Client: The site on this DUF3768 domain-containing protein from Hyphomicrobiales combines a largely apolar helix face, a strand and a loop. How does a nanobody cover the greasy side chains while satisfying the polar groups among them?

The target is: MSNDPAIVAKIRELNDQLRTTATGGKIVIVGALSGQPLSEHAAALSHVRRFDKFDEGNDPYGEHDFGAFEIDGQRYHWKIDYFALDEMSGSEHPEDPNVTVRVLSIYYAEDQ

The starting nanobody is: DVQLVESGGGLVQPGGSLRLSCAASGRPFSSAIMGWFRQAPGKAREFVVAIFSEDLTFDAVSLEGRFTISRDNAKNTVYLQINSLRPEDTAVYYCASSDQYSLPLILNFNDLAYWGQGTLVTVSS

Predicted structure:
Amino acid sequence: MSNDPAIVAKIRELNDQLRTTATGGKIVIVGALSGQPLSEHAAALSHVRRFDKFDEGNDPYGEHDFGAFEIDGQRYHWKIDYFALDEMSGSEHPEDPNVTVRVLSIYYAEDQ
Amino acid sequence: DVQLVESGGGLVQPGGSLRLSCAASGRPFSSAIMGWFRQAPGKAREFVVAIFSEDLTFDAVSLEGRFTISRDNAKNTVYLQINSLRPEDTAVYYCASSDQYSLPLILNFNDLAYWGQGTLVTVSS
């Protein structure tokens, strides 16, 4: 976690790019949701792409790396994790895409 | 096995419109993620737009909605509608496709498995 505003802004930019365009990283559907029909995957992806409800409670550091939404009573989470290039450890520099594999995961909130 | 063949490129005037086609073969098309990319001379290939399903598309924000993707599953064909053409849209346009849909679902539009040969769009100055 960094207190440098320029680093936080770069992380947010990269996270928003991945969430809204599916470029600059990977978007994966995990947990019980992964076994559901493609139509439910598409609905969840649409909500993640359009997500804009960031606030102090769910985004205290301003990175835009987590959100929760609901479709027809079912609660979902999405989150972004920053891995080193080997994808086995965390990135030392999440603001640097050359050393980071950025992964957005979508899952049912209860699978957390 | 999978082949993607683009068509519809050519010389157009600024402000005009053009529709590119990408005929796909070798497997069911409706379960694949399809996209369009372009490469201007001397520049890196860039993402234009992709379609996951009829109700979900992704587009590059910088293109201001001038590029619309659609899919005709019966013809196994993806289209790119380009409106309000500008000289900077001059590029080779490539169609690309993911591998067959499988679980767990992984989306990465920078790294699609299959690519067409490209079709040239030239916008006159």

Consultant: Every structure and effect here comes from a computational prediction, not a measurement. Numbering is sequential along each chain, with no antibody scheme. Mutated residues are always the binder's, and the starting design is our first lead.

Client: Take p.Leu56Met and p.Phe58Trp in CDR2, with p.Leu105Tyr in CDR3. Leu56 rests on the target's helical Ala42, Leu45 and Ser46, and Phe58 on its Thr21 and Arg49. Leu105 contacts target His41 and Ile29, pairing backbones with the latter. Is this mutant predicted to bind better or worse?

Consultant: Worse, by prediction, with no reliable pose. Both aromatic replacements add bulk, but I can't separate the three effects.

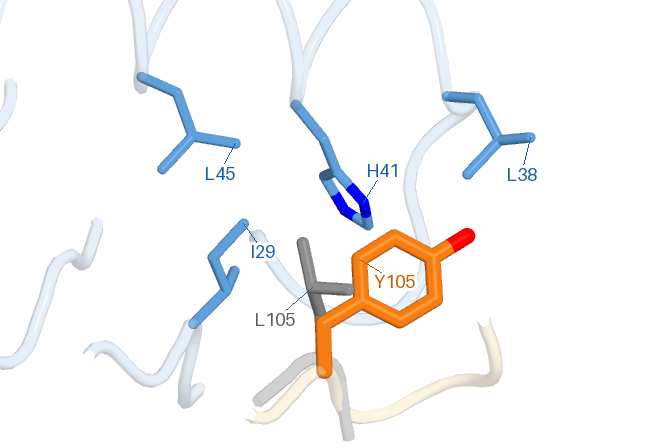
The p.Leu105Tyr site beside target Ile29 and His41, with the old side chain gray, the new one orange and target residues blue. Dashes in these pictures mark polar contacts in a single prediction; the text goes by what most predictions agree on, which may be fewer bonds.

Client: Do p.Leu103Ile, p.Ile106Leu and p.Leu107Tyr disrupt the modelled association? In CDR3, Leu103 grazes target Ser34, Gly35 and His41, while Ile106 lies on target Lys26 and Val28. Leu107 hydrogen-bonds backbone to backbone with target Ile27 and touches Leu45.

Consultant: Yes, severely in the prediction, leaving no credible complex. Tyrosine may be too large between strand and helix.

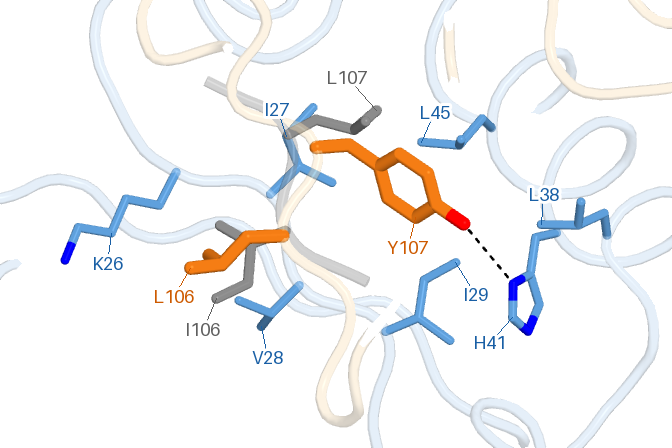
Mutations p.Leu107Tyr and p.Ile106Leu near target Lys26, Ile27, Val28 and Leu45.

Client: So if I introduce p.Gln100Leu, at a CDR3 position without steady contact, alongside p.Leu105Tyr by target Ile29 and His41, does computed binding go down?

Consultant: Yes, predicted binding drops sharply and the pose is uncertain. Suspicion falls on Tyr105, the change at the interface.

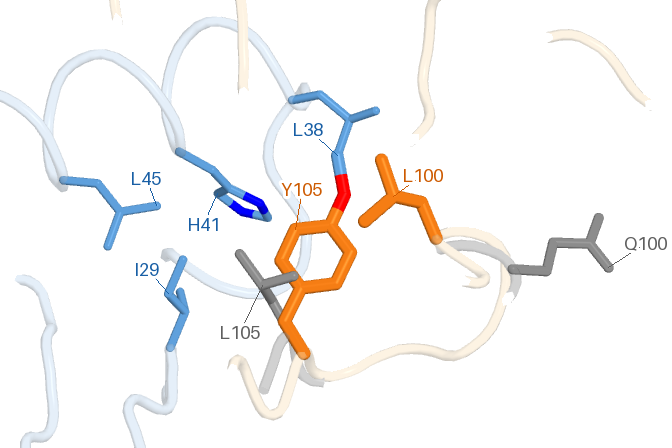
Mutations p.Leu105Tyr and p.Gln100Leu, with target Ile29, Leu38 and His41.

Client: How do p.Leu56Met, p.Leu105Tyr and p.Ile106Thr affect the bound state? Leu56 meets the target's helix, and the other two its strand.

Consultant: The modelled state is greatly destabilised, with no dependable geometry. Tyr105 recurs, and threonine also offers target Val28 less hydrophobic surface.

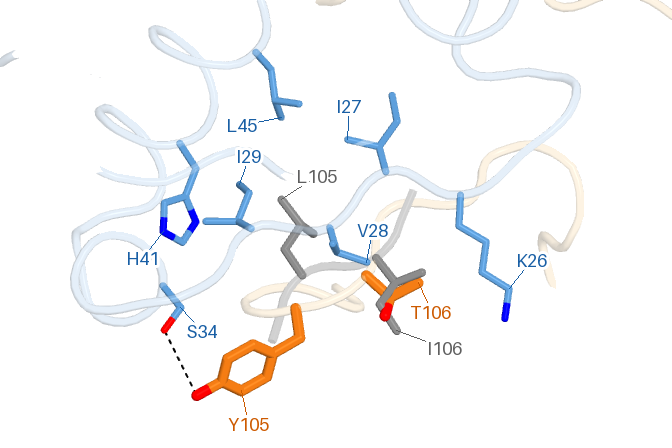
Mutations p.Leu105Tyr and p.Ile106Thr along target Lys26, Val28 and Ile29.

Client: Would p.Leu105Phe with p.Asn110Phe be expected to bind better or worse? Leu105 adjoins target Ile29, while CDR3's Asn110 touches target Thr23 and hydrogen-bonds to the Gly24 backbone.

Consultant: Far worse, the prediction says, and it settles on no pose. A ring may crowd position 105 even without a hydroxyl, and Phe110's side chain cannot make that hydrogen bond.

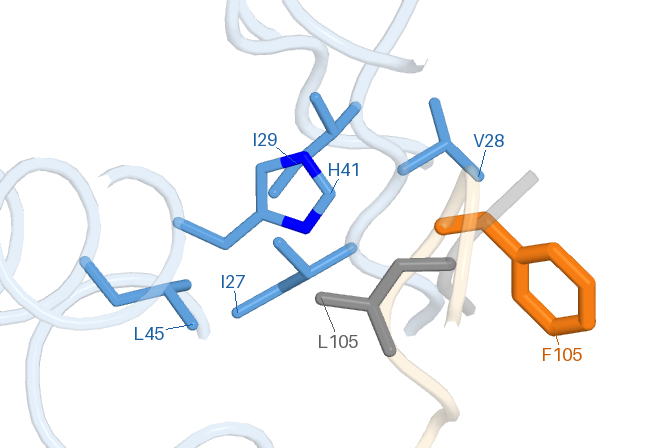
The p.Leu105Phe site near target Ile29, His41 and Leu45.

Client: Do p.Phe58Leu and p.Leu107Gly disrupt the computed association? Phe58 covers target Thr21 and Arg49, and Leu107 reaches target Leu45.

Consultant: Yes, predicted association suffers badly, with no trustworthy placement. Both remove packing surface, and glycine probably loosens the backbone that pairs with target Ile27.

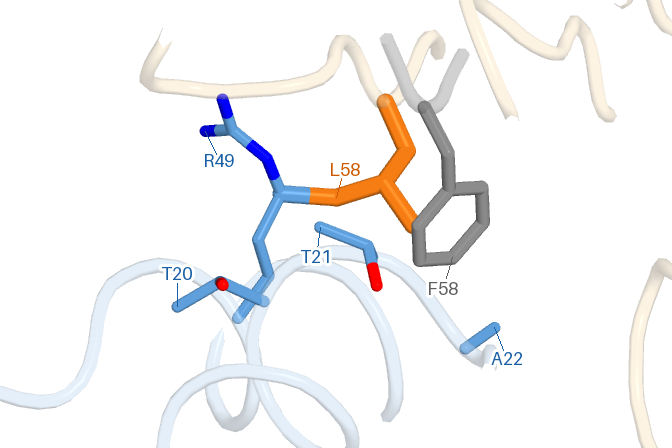
The p.Phe58Leu site beside target Thr21 and Arg49.

Client: If I combine p.Phe58Leu, at that same spot, with p.Phe52Tyr, does modelled binding go down? CDR2's Phe52 sits on target Leu38, Ala42 and Leu45.

Consultant: Yes, it is predicted to fall steeply, without a convincing pose. Burying a hydroxyl on that apolar patch could be costly, as could losing the ring at 58.

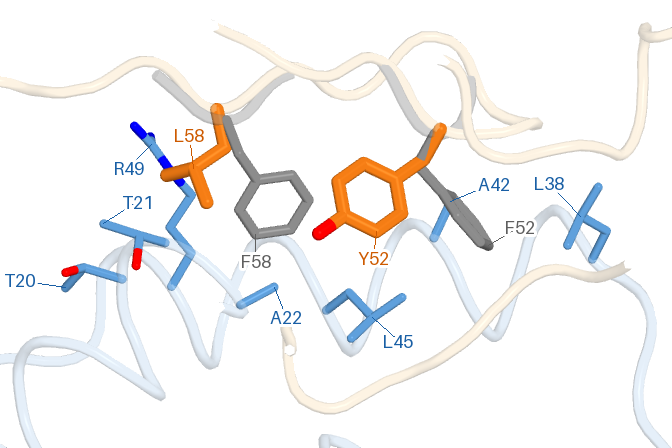
Mutations p.Phe58Leu and p.Phe52Tyr laid onto the earlier design's pose, with target Thr21, Leu38, Leu45 and Arg49.

Client: How would you characterise the impact of p.Ser53Thr, p.Leu56Met and p.Asn110Asp? CDR2's Ser53 only brushes target Ala42, Leu56 lies along that helix, and Asn110 contacts the target's loop.

Consultant: The predicted bound state is stabilised, making this the current lead. Thr53 reaches target Leu38, while Met56 and Asp110 keep their predecessors' contacts. Binder Phe58 loses target Thr21, and Leu105 loses target His41. Threonine's added methyl may help, though nothing isolates it. Met56 is evidently tolerated, which points further at Tyr105 in the earlier mutants.

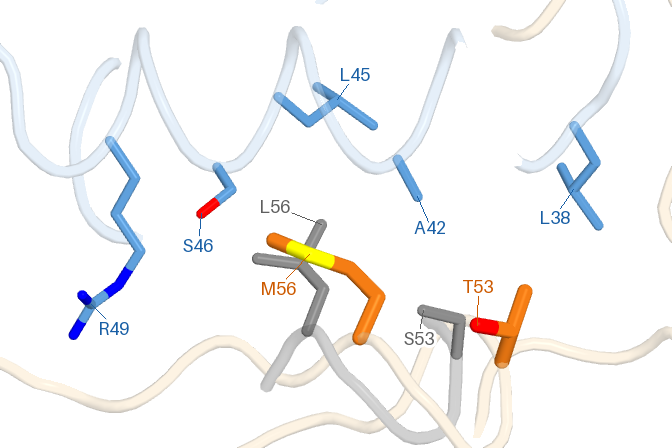
Mutations p.Leu56Met and p.Ser53Thr against target Leu38, Ala42, Leu45 and Ser46.

Client: Is a mutant with p.Phe58Ser, p.Leu105Met and p.Asn108Thr predicted to bind better or worse than the current lead? Phe58 now touches target Leu45, Leu105 holds target Ile29, and CDR3's Asn108 skims target Ala22, Gly25 and Lys26.

Consultant: Much worse, as modelled, with the pose unresolved. Serine gives up a large hydrophobic surface, which could mask whatever Met105 does.

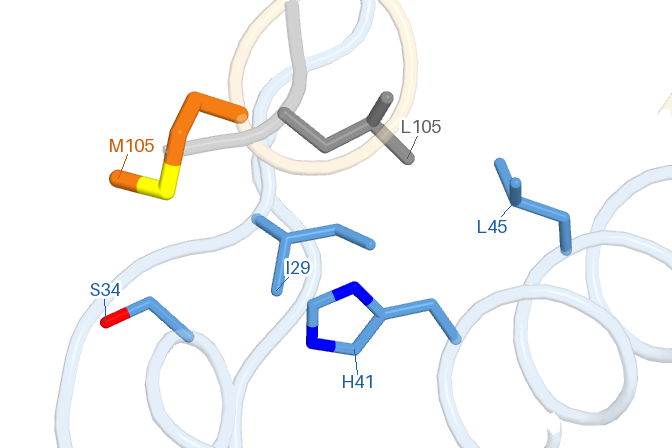
The p.Leu105Met site near target Ile29 and His41.

Client: Do p.Asp59Ile and p.Phe109Ala disrupt the predicted association? CDR2's Asp59 makes a salt bridge and a backbone hydrogen bond with target Arg49. CDR3's Phe109 covers target Thr21 and Ala22, pairing backbones with Ala22.

Consultant: Yes, strongly in the model, and no clear pose emerges. One removes a charge partner and the other an aromatic anchor, so either could be responsible.

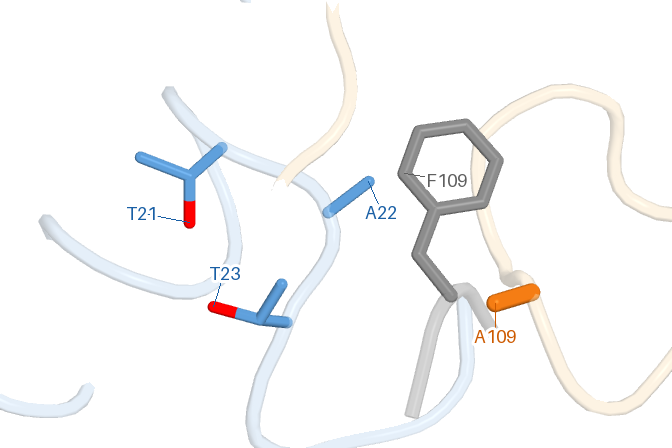
The p.Phe109Ala site beside target Thr21, Ala22 and Thr23.

Client: If I introduce p.Tyr101His and p.Phe109Trp, does predicted binding go down? CDR3's Tyr101 leans on target Leu38 and hydrogen-bonds to His41, and Phe109 occupies the Thr21 and Ala22 patch.

Consultant: Yes, expected binding plunges and the placement is unreliable. Histidine may be too polar for target Leu38, or tryptophan too wide for the loop.

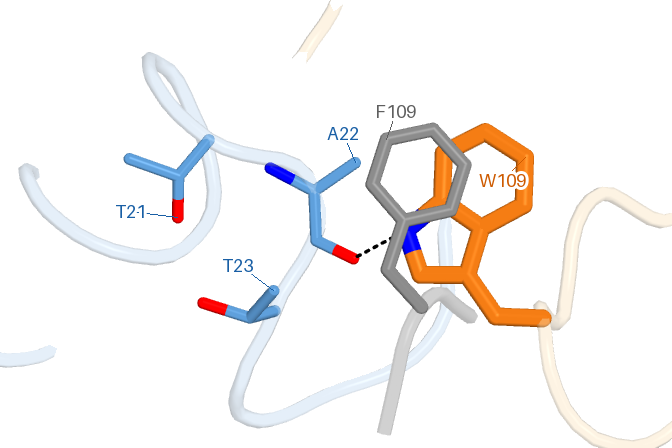
The p.Phe109Trp site against target Thr21, Ala22 and Thr23.

Client: What do p.Phe52Leu and p.Leu105Ala do to the bound state? Phe52 currently contacts target Leu38, and Leu105 target Ile29.

Consultant: It is heavily destabilised in the prediction, with no well-defined pose. Alanine can still make backbone bonds but probably leaves target Ile29 poorly covered.

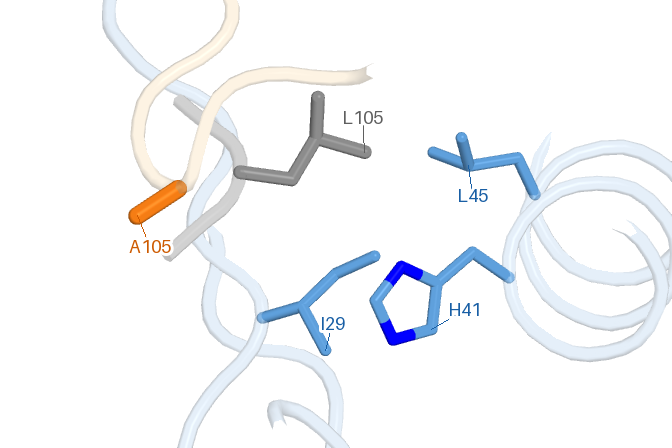
The p.Leu105Ala site near target Ile29, His41 and Leu45.

Client: Would p.Phe52Leu, by target Leu38, be expected to bind better or worse when paired with p.Leu103Gly? Leu103 hardly reaches target Ser34 and His41.

Consultant: Worse than the current lead, by prediction, though a pose survives. Leu52 touches target Leu38 and Ala42, and Gly103 has no steady partner. These contacts don't explain the loss, but the milder result implicates Ala105 in the previous mutant.

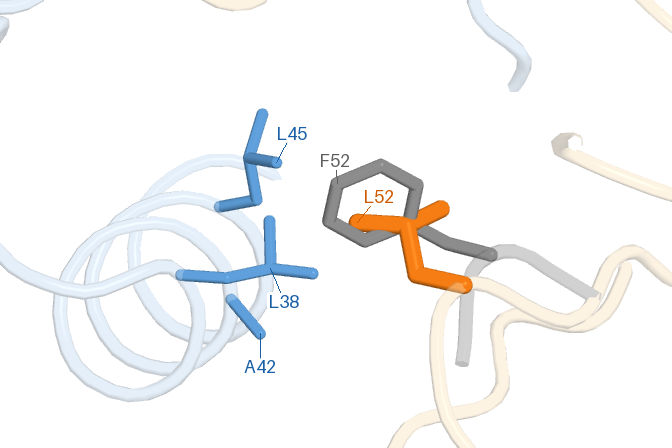
The p.Phe52Leu site facing target Leu38, Ala42 and Leu45.

Client: Do p.Ser31Thr, p.Thr57Ile and p.Phe58Trp disrupt the modelled association? Ser31 in CDR1 and Thr57 in CDR2 lack steady contacts, while Phe58 rests on target Leu45.

Consultant: No, predicted association is promoted, and this becomes the current lead. Trp58 lies against target Thr21 and Arg49, Ile57 makes a backbone hydrogen bond to that arginine, and Thr31 stays uninvolved. Binder Met56 also gains target Arg49, and Leu107 packs against target Ile27. A broad indole plausibly suits arginine's flat, charged end, though the credit is shared.

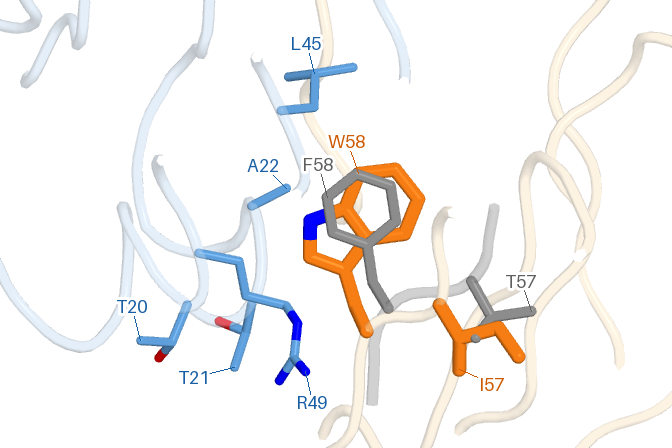
Mutations p.Phe58Trp and p.Thr57Ile near target Thr21, Leu45 and Arg49.

Client: If I introduce p.Pro28Thr and p.Phe52Met, does computed binding go down? CDR1's Pro28 has no lasting contact, and Phe52 now meets target Leu38 and Leu45.

Consultant: No, predicted binding goes up, so both enter the current lead. Met52 keeps those contacts and adds target Ala42, while Thr28 gains none. An unbranched, flexible chain may follow the helix better than a ring or leucine, though an indirect effect of Thr28 remains possible.

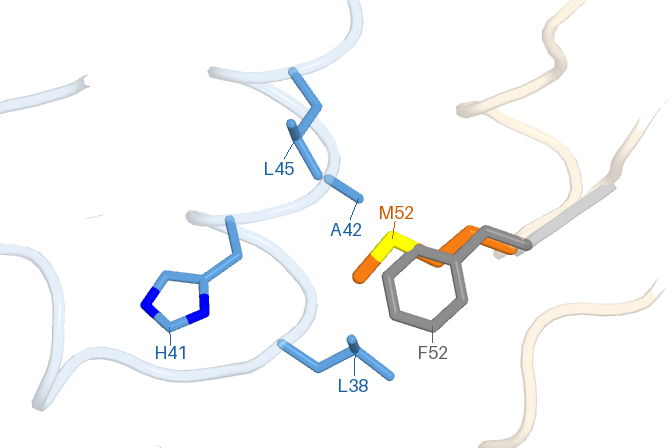
The p.Phe52Met site against target Leu38, Ala42 and Leu45.

Client: How would you characterise the impact of p.Tyr101Phe and p.Leu107Val? Tyr101 touches target Leu38 and His41, hydrogen-bonding to the histidine. Leu107 contacts target Ile27 and Leu45 and pairs with the Ile27 backbone.

Consultant: The computed bound state is stabilised, and the current lead takes both. Phe101 keeps only target Leu38, so the hydrogen bond looks dispensable, and binder Leu105 regains target His41. Val107 stops packing on target Ile27 but retains the backbone bond and Leu45. Valine's preference for strands may steady that pairing.

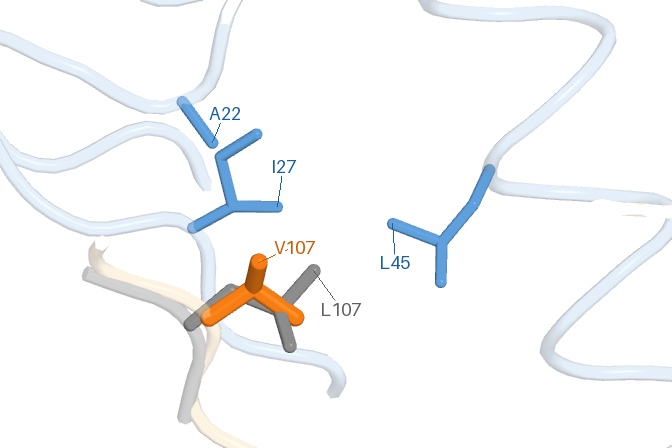
The p.Leu107Val site near target Ile27 and Leu45.

Client: Is a mutant with p.Thr53Phe, p.Val107Ser and p.Phe109Trp predicted to bind better or worse? Thr53 now just skirts target Leu38 and Ala42, Val107 links target Ile27 and Leu45, and Phe109 covers target Thr21 and Ala22.

Consultant: Far worse, as modelled, with no secure pose. Serine sheds hydrophobic packing, and either larger ring could cause crowding.

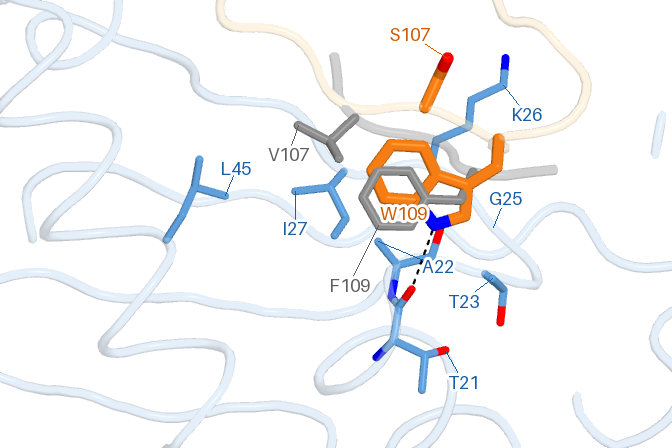
Mutations p.Phe109Trp and p.Val107Ser near target Thr21, Ala22, Ile27 and Leu45.

Client: Which design comes out best, and what does this target want?

Consultant: The lead carrying p.Pro28Thr, p.Ser31Thr, p.Phe52Met, p.Ser53Thr, p.Leu56Met, p.Thr57Ile, p.Phe58Trp, p.Tyr101Phe, p.Leu107Val and p.Asn110Asp is predicted to bind far better than the start, with a confidently modelled interface.

Its sequence is: DVQLVESGGGLVQPGGSLRLSCAASGRTFSTAIMGWFRQAPGKAREFVVAIMTEDMIWDAVSLEGRFTISRDNAKNTVYLQINSLRPEDTAVYYCASSDQFSLPLIVNFDDLAYWGQGTLVTVSS

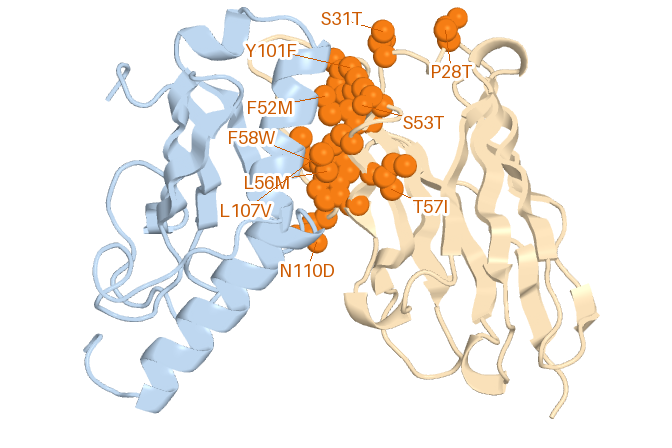
The final complex, target pale blue and binder pale orange, with side chains that differ from the start as orange spheres.

The predictions favor flexible hydrophobes, binder Met52 and Met56, on the target's Leu38, Ala42 and Leu45 face, with Phe101 also covering Leu38. Around target Arg49 they favor a large aromatic at binder position 58 and an acid at 59. Along the target's strand they favor aliphatic Leu105, Ile106 and Val107, with backbone bonds to target Ile29 and Ile27. The target's loop suits binder Phe109 and a small hydrogen-bonding side chain at 110.

They disfavor rings or very small residues at binder positions 105 and 107, shrinking 58, and resizing 109. Every mutant combines changes, so these preferences remain inferences.